Scientist: The target is a serine/threonine protein kinase from Actinomycetota.

Target sequence: MRHFLITFTTLLAIATAATACGDDPEDTVPEDTVPEDTVPEDTVPDGDQESLGAGPYPIADLTVTAFTDGSDAATRTVYRLACLGDTATLTGDRVMLSADRMCLTLNDDSARTRLIDGFPDGMACTMQYGGPELAVITGTLDGHAVDTTVDRTNGCGIAEWAGLLSHLLPPSST

Starting binder: MSEFERFLKRYFTPREIRRQIRYLKRRAEELGDEYLIDLAEELEMTFEEYAKKGMTLEEKKGLYKFIQYIYKLIRKKEQ

Here is the predicted structure of the unmutated complex.
Amino acid sequence: MRHFLITFTTLLAIATAATACGDDPEDTVPEDTVPEDTVPEDTVPDGDQESLGAGPYPIADLTVTAFTDGSDAATRTVYRLACLGDTATLTGDRVMLSADRMCLTLNDDSARTRLIDGFPDGMACTMQYGGPELAVITGTLDGHAVDTTVDRTNGCGIAEWAGLLSHLLPPSST
Amino acid sequence: MSEFERFLKRYFTPREIRRQIRYLKRRAEELGDEYLIDLAEELEMTFEEYAKKGMTLEEKKGLYKFIQYIYKLIRKKEQ
């Protein structure tokens, strides 16, 4: 029984390599047989609008209510972002964020999709916990209503806080 | 059982899902988009967890919705 451990040490290289260099037979076969059109494009609503701003920024008026701990009102920070033309204005509670960078991130198609459309109900994100942080983003983006809650209670929320929406939010503890 | 649910049971197999995930990961890397890469990895991790025990219909629906969401983002990037 105790000698099982010895075999693990000889396999140092396995962990990584096993890589999937993976462009080989599996990749070839699946990709040839799984066209993107197995997921109908027509299931996506035709409601997206392009940015209506007259400059590098979209037209936005967003309030962010962020909590270091969503169960503790004392951790609340509230700030408001206005984007118009080439002007970015950040008001409210003090945060170490760049108003110009915040307005630029609102041009990102993925960020816009998340803020305007949201996630599909029941999307299968990992059951990974990233911390108690909570943010609620409300207002308008190019005439579309925004009412978005971001937390770190699954892998999708962790990726949003750390990446997609990071310019809009205070840094997380992890 | 709905027509969509019959589709998922018959055609949305672990092999098909794995094929879709490989495609989405490659597309995300080709686009150089860190968020799409992260999402495709999240999708893969959830799939591997579900597949350990045999996937339920509700788990397949959740995976299908995630795959559709990633395709939606890719299409917008290509505009």

Every structure and binding outcome we discuss is a computational prediction, not a measurement.

The first round changes binder Gln20 to Ile, Tyr50 to Val, Tyr71 to Arg and Lys76 to Met. What happens?

Colleague: Predicted affinity decreases sharply, and no reliable pose emerges. Tyr50 originally rests on target Ala124, and Lys76 on target Asp109 and Thr113, while the other two lack steady contacts. Disturbing that packing may matter, but the mutations cannot be separated.

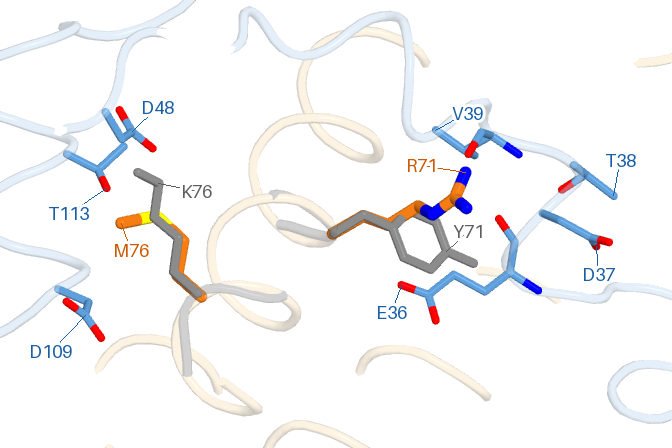
Lys76 to Met and Tyr71 to Arg on the earlier pose near target Glu36, Asp109 and Thr113, with old side chains gray, new ones orange and target residues blue. The close-ups each come from a single predicted structure, whose polar contacts are dashed; a bond that most other predictions lack is treated as absent in the text.

Scientist: What about Glu42 to Asp, in helix 3?

Colleague: It is predicted to destabilize the complex greatly. Glu42 hydrogen-bonds to target Thr126 and packs against it and Gly155. Asp, one carbon shorter, gives no dependable pose, perhaps because it cannot reach them in this version of the binder.

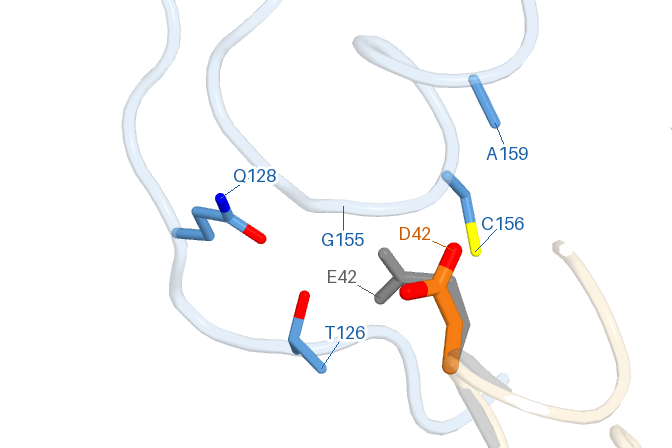
Glu42 to Asp on the earlier pose, beside target Thr126, Gln128 and Gly155.

Scientist: And Arg26 to His with Leu73 to Met?

Colleague: Predicted affinity decreases steeply, leaving the binder's placement uncertain. Arg26, in helix 2, has no steady partner, whereas Leu73, in helix 4, lies against target Ser110 and Thr113. That makes the flexible Met the likelier cause, though it is not isolated.

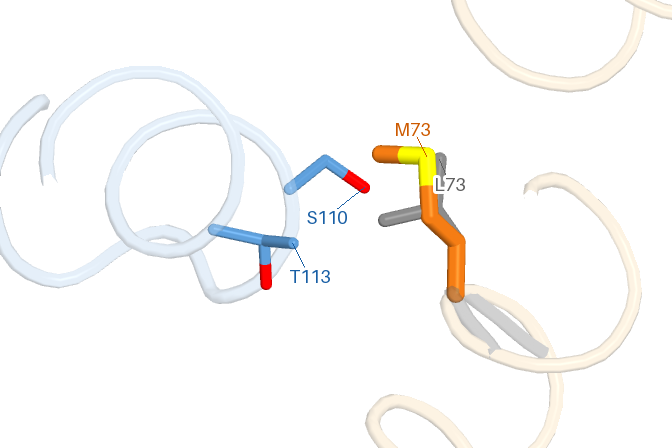
Leu73 to Met on the earlier pose, beside target Ser110 and Thr113.

Scientist: How do Phe66 to His and Gln68 to Tyr fare, both in helix 4?

Colleague: They are predicted to destabilize the complex severely, with no convincing pose. Gln68 makes no lasting contact, but Phe66 covers target Met123, Ala124, Cys125 and Cys156. A polar ring plausibly suits that largely nonpolar patch less well.

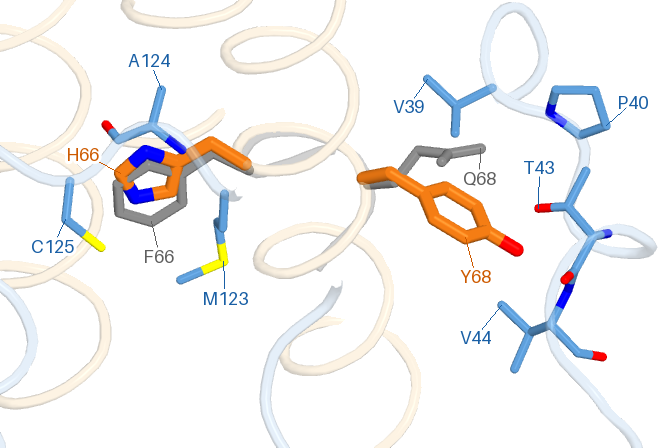
Phe66 to His and Gln68 to Tyr on the earlier pose, near target Val39, Met123, Ala124 and Cys125.

Scientist: What follows from Glu16 to Arg, Glu42 to Ala, Lys65 to Tyr and Arg75 to Gln?

Colleague: A large decrease in predicted affinity, and an unresolved pose. Ala cannot reproduce Glu42's hydrogen bond to target Thr126, and Tyr replaces a lysine that touches target Pro120 and bonds to the Asp121 backbone. Either could contribute; Glu16 and Arg75 have little or no contact.

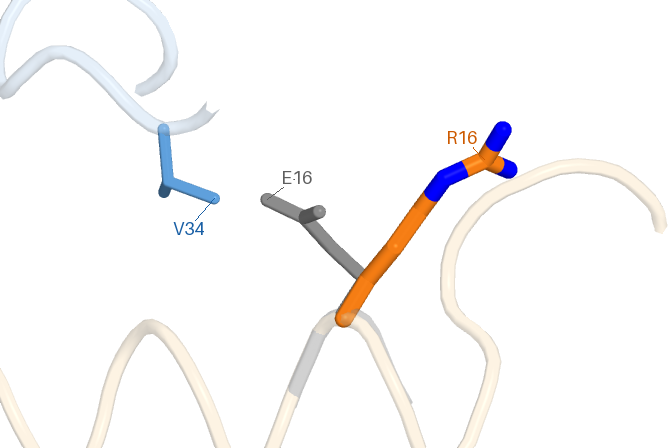
Glu16 to Arg on the earlier pose, near target Val34.

Scientist: And Phe66 to Arg by itself?

Colleague: Predicted affinity decreases greatly, and the binder cannot be placed reliably. Burying a charge where the ring meets target Met123, Ala124 and the two cysteines is probably costly.

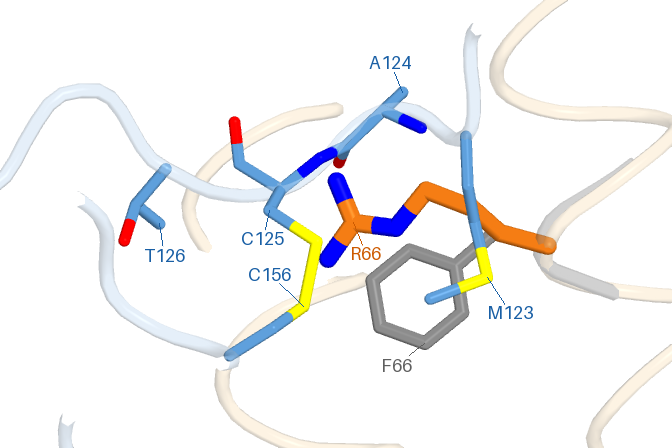
Phe66 to Arg on the earlier pose, among target Met123, Ala124, Cys125 and Cys156.

Scientist: Next come Asp38 to Ser, Leu63 to Ala, Lys65 to Gln and Leu73 to Ala. What is the result?

Colleague: The set is predicted to destabilize the complex strongly, with no trustworthy pose, so the starting design remains our reference. Asp38 only grazes target Ala159, but the alanines trim leucines that meet target Ala124, Ser110 and Thr113, and Gln may disturb the contacts with target Pro120 and Asp121. Lost packing is a plausible explanation.

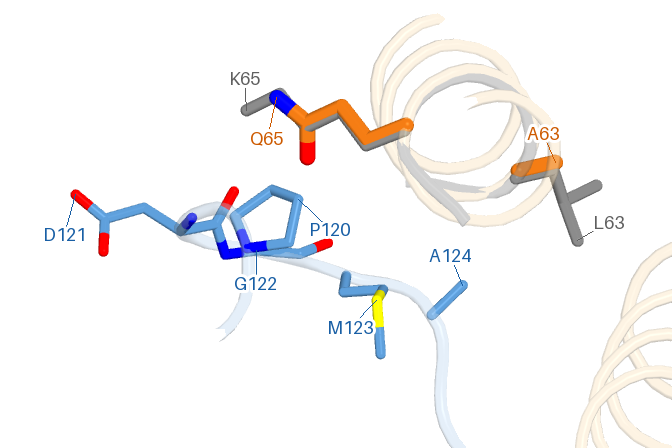
Lys65 to Gln and Leu63 to Ala on the earlier pose, near target Pro120, Asp121 and Ala124.

Scientist: What about Tyr71 to Lys, in helix 4?

Colleague: Predicted affinity increases greatly, and this becomes the reference. Neither side chain touches the target steadily. The pose shifts, but the contacts do not explain the gain.

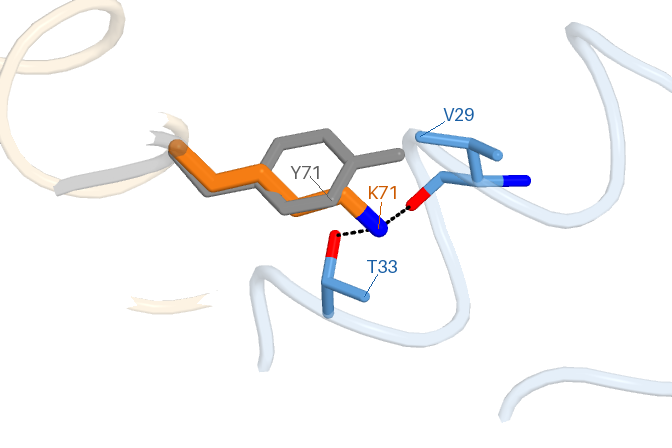
Tyr71 to Lys near target Val29 and Thr33, with the old binder laid onto the new pose.

Scientist: With Lys71 in place, what does Leu73 to Lys do?

Colleague: It is predicted to destabilize the complex greatly. Lys73 gains hydrogen bonds to target Thr113 and the Ser110 backbone but stops packing against Thr113. In the shifted pose, binder Tyr35 gains contacts, while Lys65 loses its packing on target Pro120 and Tyr69 on target Thr113. The new bonds apparently do not repay the lost packing.

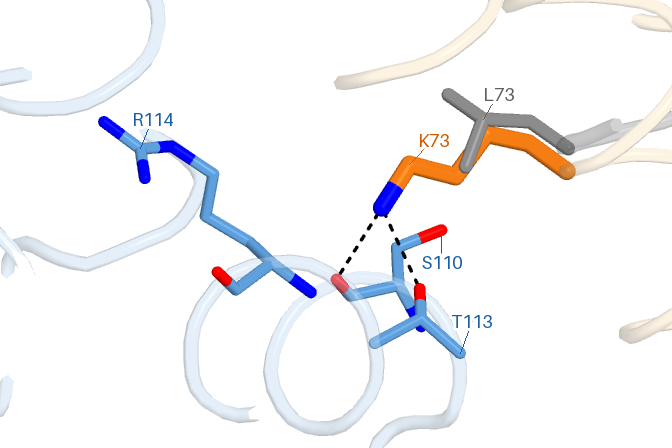
Leu73 to Lys beside target Ser110, Thr113 and Arg114.

Scientist: And Thr46 to Ala with Lys76 to Arg?

Colleague: Predicted affinity increases, and both are carried forward. Ala46, in helix 3, gives up hydrogen bonds to the backbone of target Ala124 and Thr126 but still touches Ala124. Arg76 trades packing on target Asp109 and Thr113 for a hydrogen bond to Thr113 and a salt bridge with Asp117. Its broad, charged tip may suit that pair, though neither mutation is tested alone.

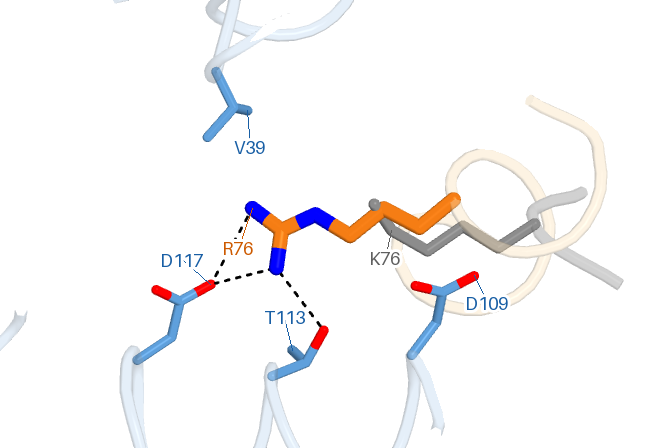
Lys76 to Arg beside target Asp109, Thr113 and Asp117.

Scientist: How about Glu3 to Ala, Glu42 to Asp, Lys65 to Thr and Phe66 to Gly?

Colleague: Together they are predicted to stabilize the complex, giving a new reference. Position 3 has no steady contact. Asp42 keeps the hydrogen bonds to target Thr126 and adds one to Gln128. Thr65 loses the bond to target Asp121 but packs against both Pro120 and Met123. Gly66 merely brushes target Met123; as the pose shifts, binder Leu39 meets that methionine, and Tyr35 reaches target Ala159 and Glu160.

Scientist: How does that fit the earlier rounds at 42 and 66?

Colleague: Context seems to matter. Removing the ring without adding a polar side chain may let the binder settle where the shorter Asp can reach. That is an inference, since other positions have changed too.

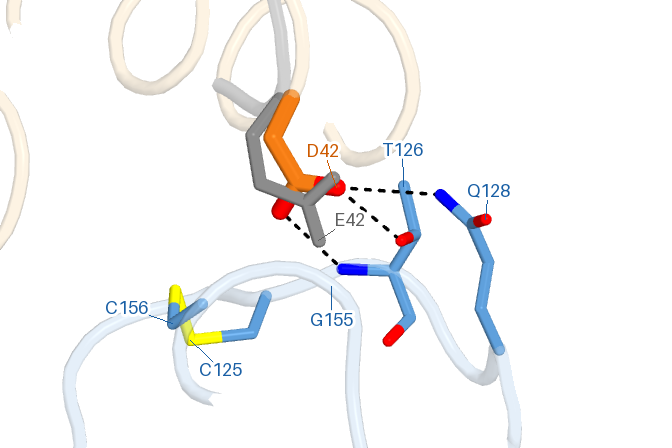
Glu42 to Asp near target Thr126, Gln128 and Gly155, with the old binder laid onto the new pose.

Scientist: What comes of Asp33 to Ser, Thr65 to Met, Tyr69 to Ile and Gln79 to Lys?

Colleague: Predicted affinity decreases sharply, with no credible pose. Thr65 and Tyr69 both lie against target Pro120 and Met123, and Tyr69 also meets target Phe119, so reshaping both may spoil the fit to that loop. The binder's loop residues offer less to lose: Asp33 sits near a like charge, and Gln79 has no steady partner.

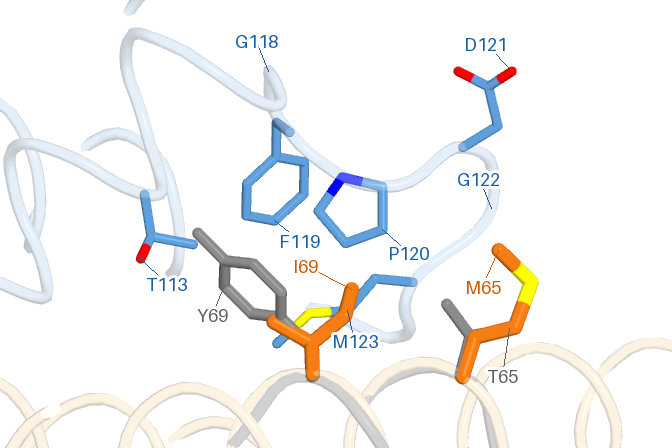
Tyr69 to Ile and Thr65 to Met on the earlier pose, near target Phe119, Pro120 and Met123.

Scientist: And Asp33 to Glu alone?

Colleague: Predicted affinity is essentially unchanged, so the reference stays. Either acid lies close to target Asp108, presumably leaving any repulsion in place. Binder Tyr35 loses contact with target Ser110 without evident cost.

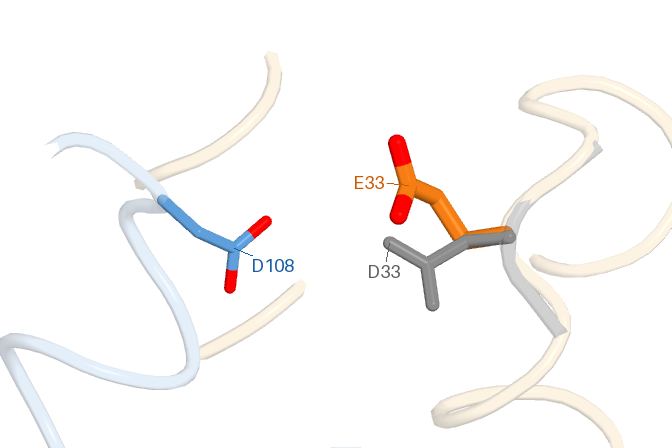
Asp33 to Glu near target Asp108, with the old binder laid onto the new pose.

Scientist: What about Glu34 to Ile and Tyr50 to Met, in helix 3?

Colleague: The complex is predicted to be about as stable as before, and neither is kept. Position 34 has no steady contact either way. Met50 only skims target Ala124, where Tyr50 packs, suggesting that this contact contributes little.

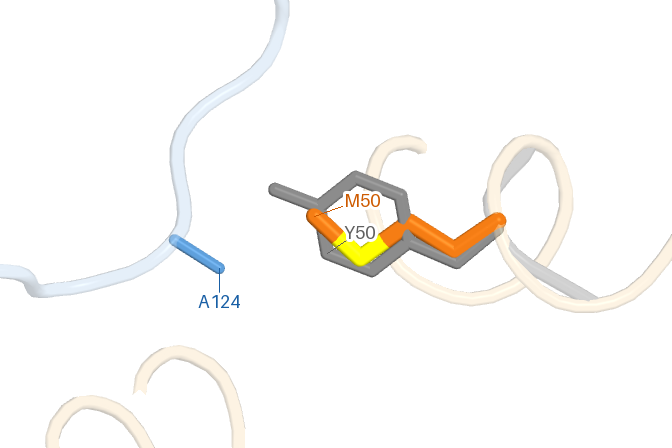
Tyr50 to Met near target Ala124, with the old binder laid onto the new pose.

Scientist: How do Tyr69 to Leu and Leu73 to Met compare?

Colleague: Predicted affinity decreases. Leu69 retains target Pro120 and Met123 but loses Phe119, while Met73 retains target Thr113 but loses Ser110. Both replacements are hydrophobic, so shape probably matters as well as polarity.

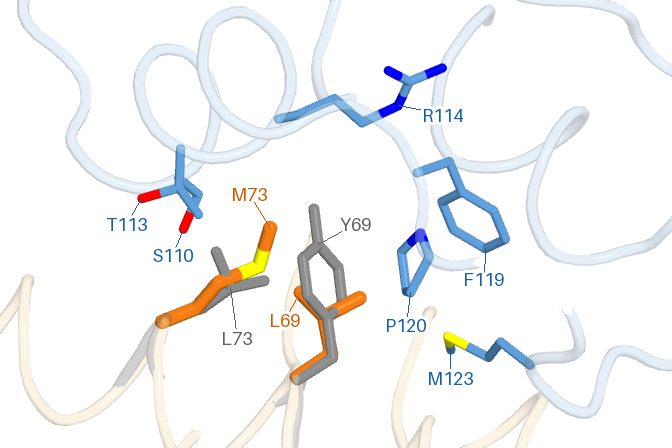
Tyr69 to Leu and Leu73 to Met near target Ser110, Thr113, Phe119 and Pro120, with the old binder laid onto the new pose.

Scientist: And Glu41 to Ser, Leu43 to Glu, Ala46 to Tyr and Gly66 to Val?

Colleague: These are predicted to destabilize the complex severely, leaving its arrangement uncertain. Glu41 has no steady contact, but in the reference Leu43 meets target Ala124, Ala46 meets target Thr126, and Gly66 grazes target Met123. A new charge and added bulk may both be hard to fit against this loop.

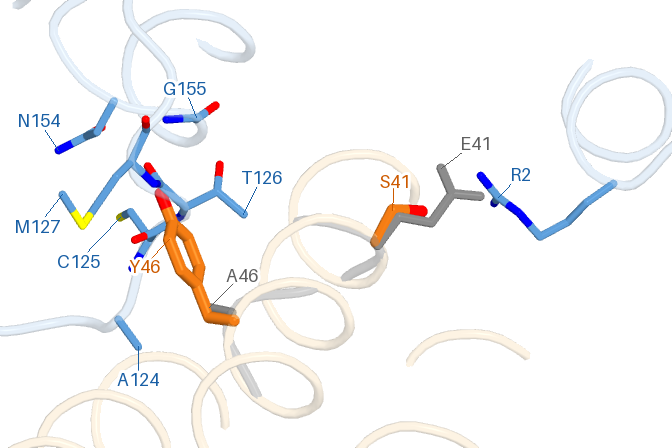
Ala46 to Tyr and Glu41 to Ser on the earlier pose, near target Ala124, Thr126 and Gly155.

Scientist: What happens with Leu31 to Ile and Leu73 to Tyr?

Colleague: There is a decrease in predicted affinity. Position 31, in helix 2, makes no steady contact. Tyr73 keeps target Ser110 and Thr113 and adds packing and a backbone hydrogen bond with Arg114. Target Ser110 gains a bond to binder Asp33 but loses binder Tyr35. These contacts do not clearly explain the decline.

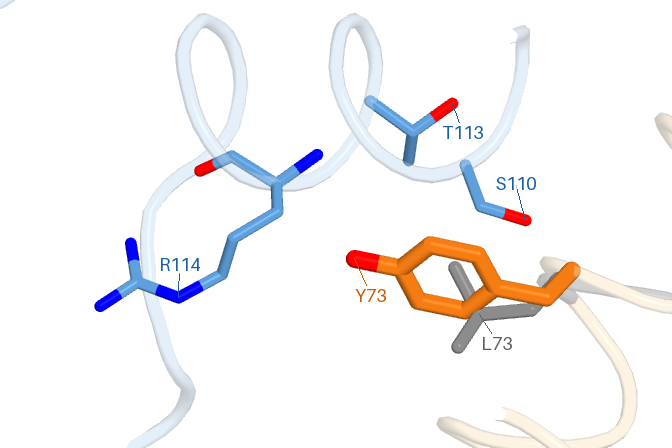
Leu73 to Tyr near target Ser110, Thr113 and Arg114, with the old binder laid onto the new pose.

Scientist: And Tyr35 to Asn with Tyr50 to Lys, in helix 3?

Colleague: The pair is predicted to destabilize the complex. Tyr35 spans target Ser110, Ala159, Glu160 and Leu164, whereas Asn reaches only target Gly163 and Leu164, bonding to the latter's backbone. Lys50 hardly meets target Ala124. As the pose shifts, binder Asp42 loses target Gln128 and binder Tyr69 loses target Phe119. The ring at 35 may help position the binder, though Lys50 could share the blame.

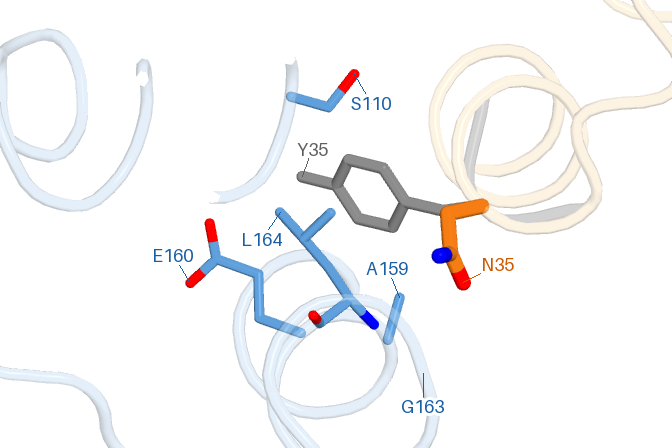
Tyr35 to Asn among target Ser110, Ala159, Glu160, Gly163 and Leu164.

Scientist: Which design comes out best overall?

Colleague: The reference from round eleven, with a confidently modelled interface and much higher predicted affinity than the start. It carries Glu3 to Ala, Glu42 to Asp, Thr46 to Ala, Lys65 to Thr, Phe66 to Gly, Tyr71 to Lys and Lys76 to Arg.

Final binder: MSAFERFLKRYFTPREIRRQIRYLKRRAEELGDEYLIDLAEDLEMAFEEYAKKGMTLEEKKGLYTGIQYIKKLIRRKEQ

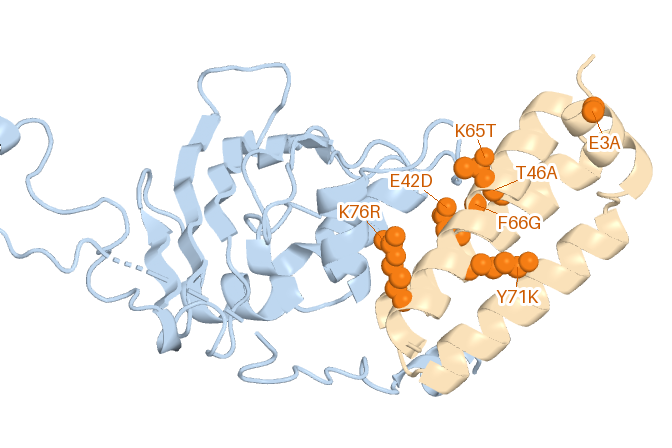
The final complex, with the target pale blue, the binder pale orange and side chains that differ from the start as orange spheres.

Scientist: So what does this target want from a binder?

Colleague: The predictions favor binder helices 3 and 4 fitted around the target loop from Phe119 to Gln128. On helix 3, they favor a broad aromatic at 35 against target Ala159, Glu160 and Leu164, leucines at 39 and 43 against target Met123 and Ala124, and an acid at 42 bonding to target Thr126. On helix 4, they favor compact Thr65 and aromatic Tyr69 over target Pro120 and Met123, Leu73 against target Ser110 and Thr113, and Arg76 paired with target Asp117. Lys71 is strongly favored, for reasons the contacts leave open.

Small residues at 46 and 66, and Asp at 42, are supported only in combination with other mutations. The predictions argue against Arg at 66 and Lys at 73. Less certainly, because the mutations come in groups, they also discourage other replacements for Leu73, removing the rings at 35 and 69, and adding charge or bulk beside target Ala124 and Thr126.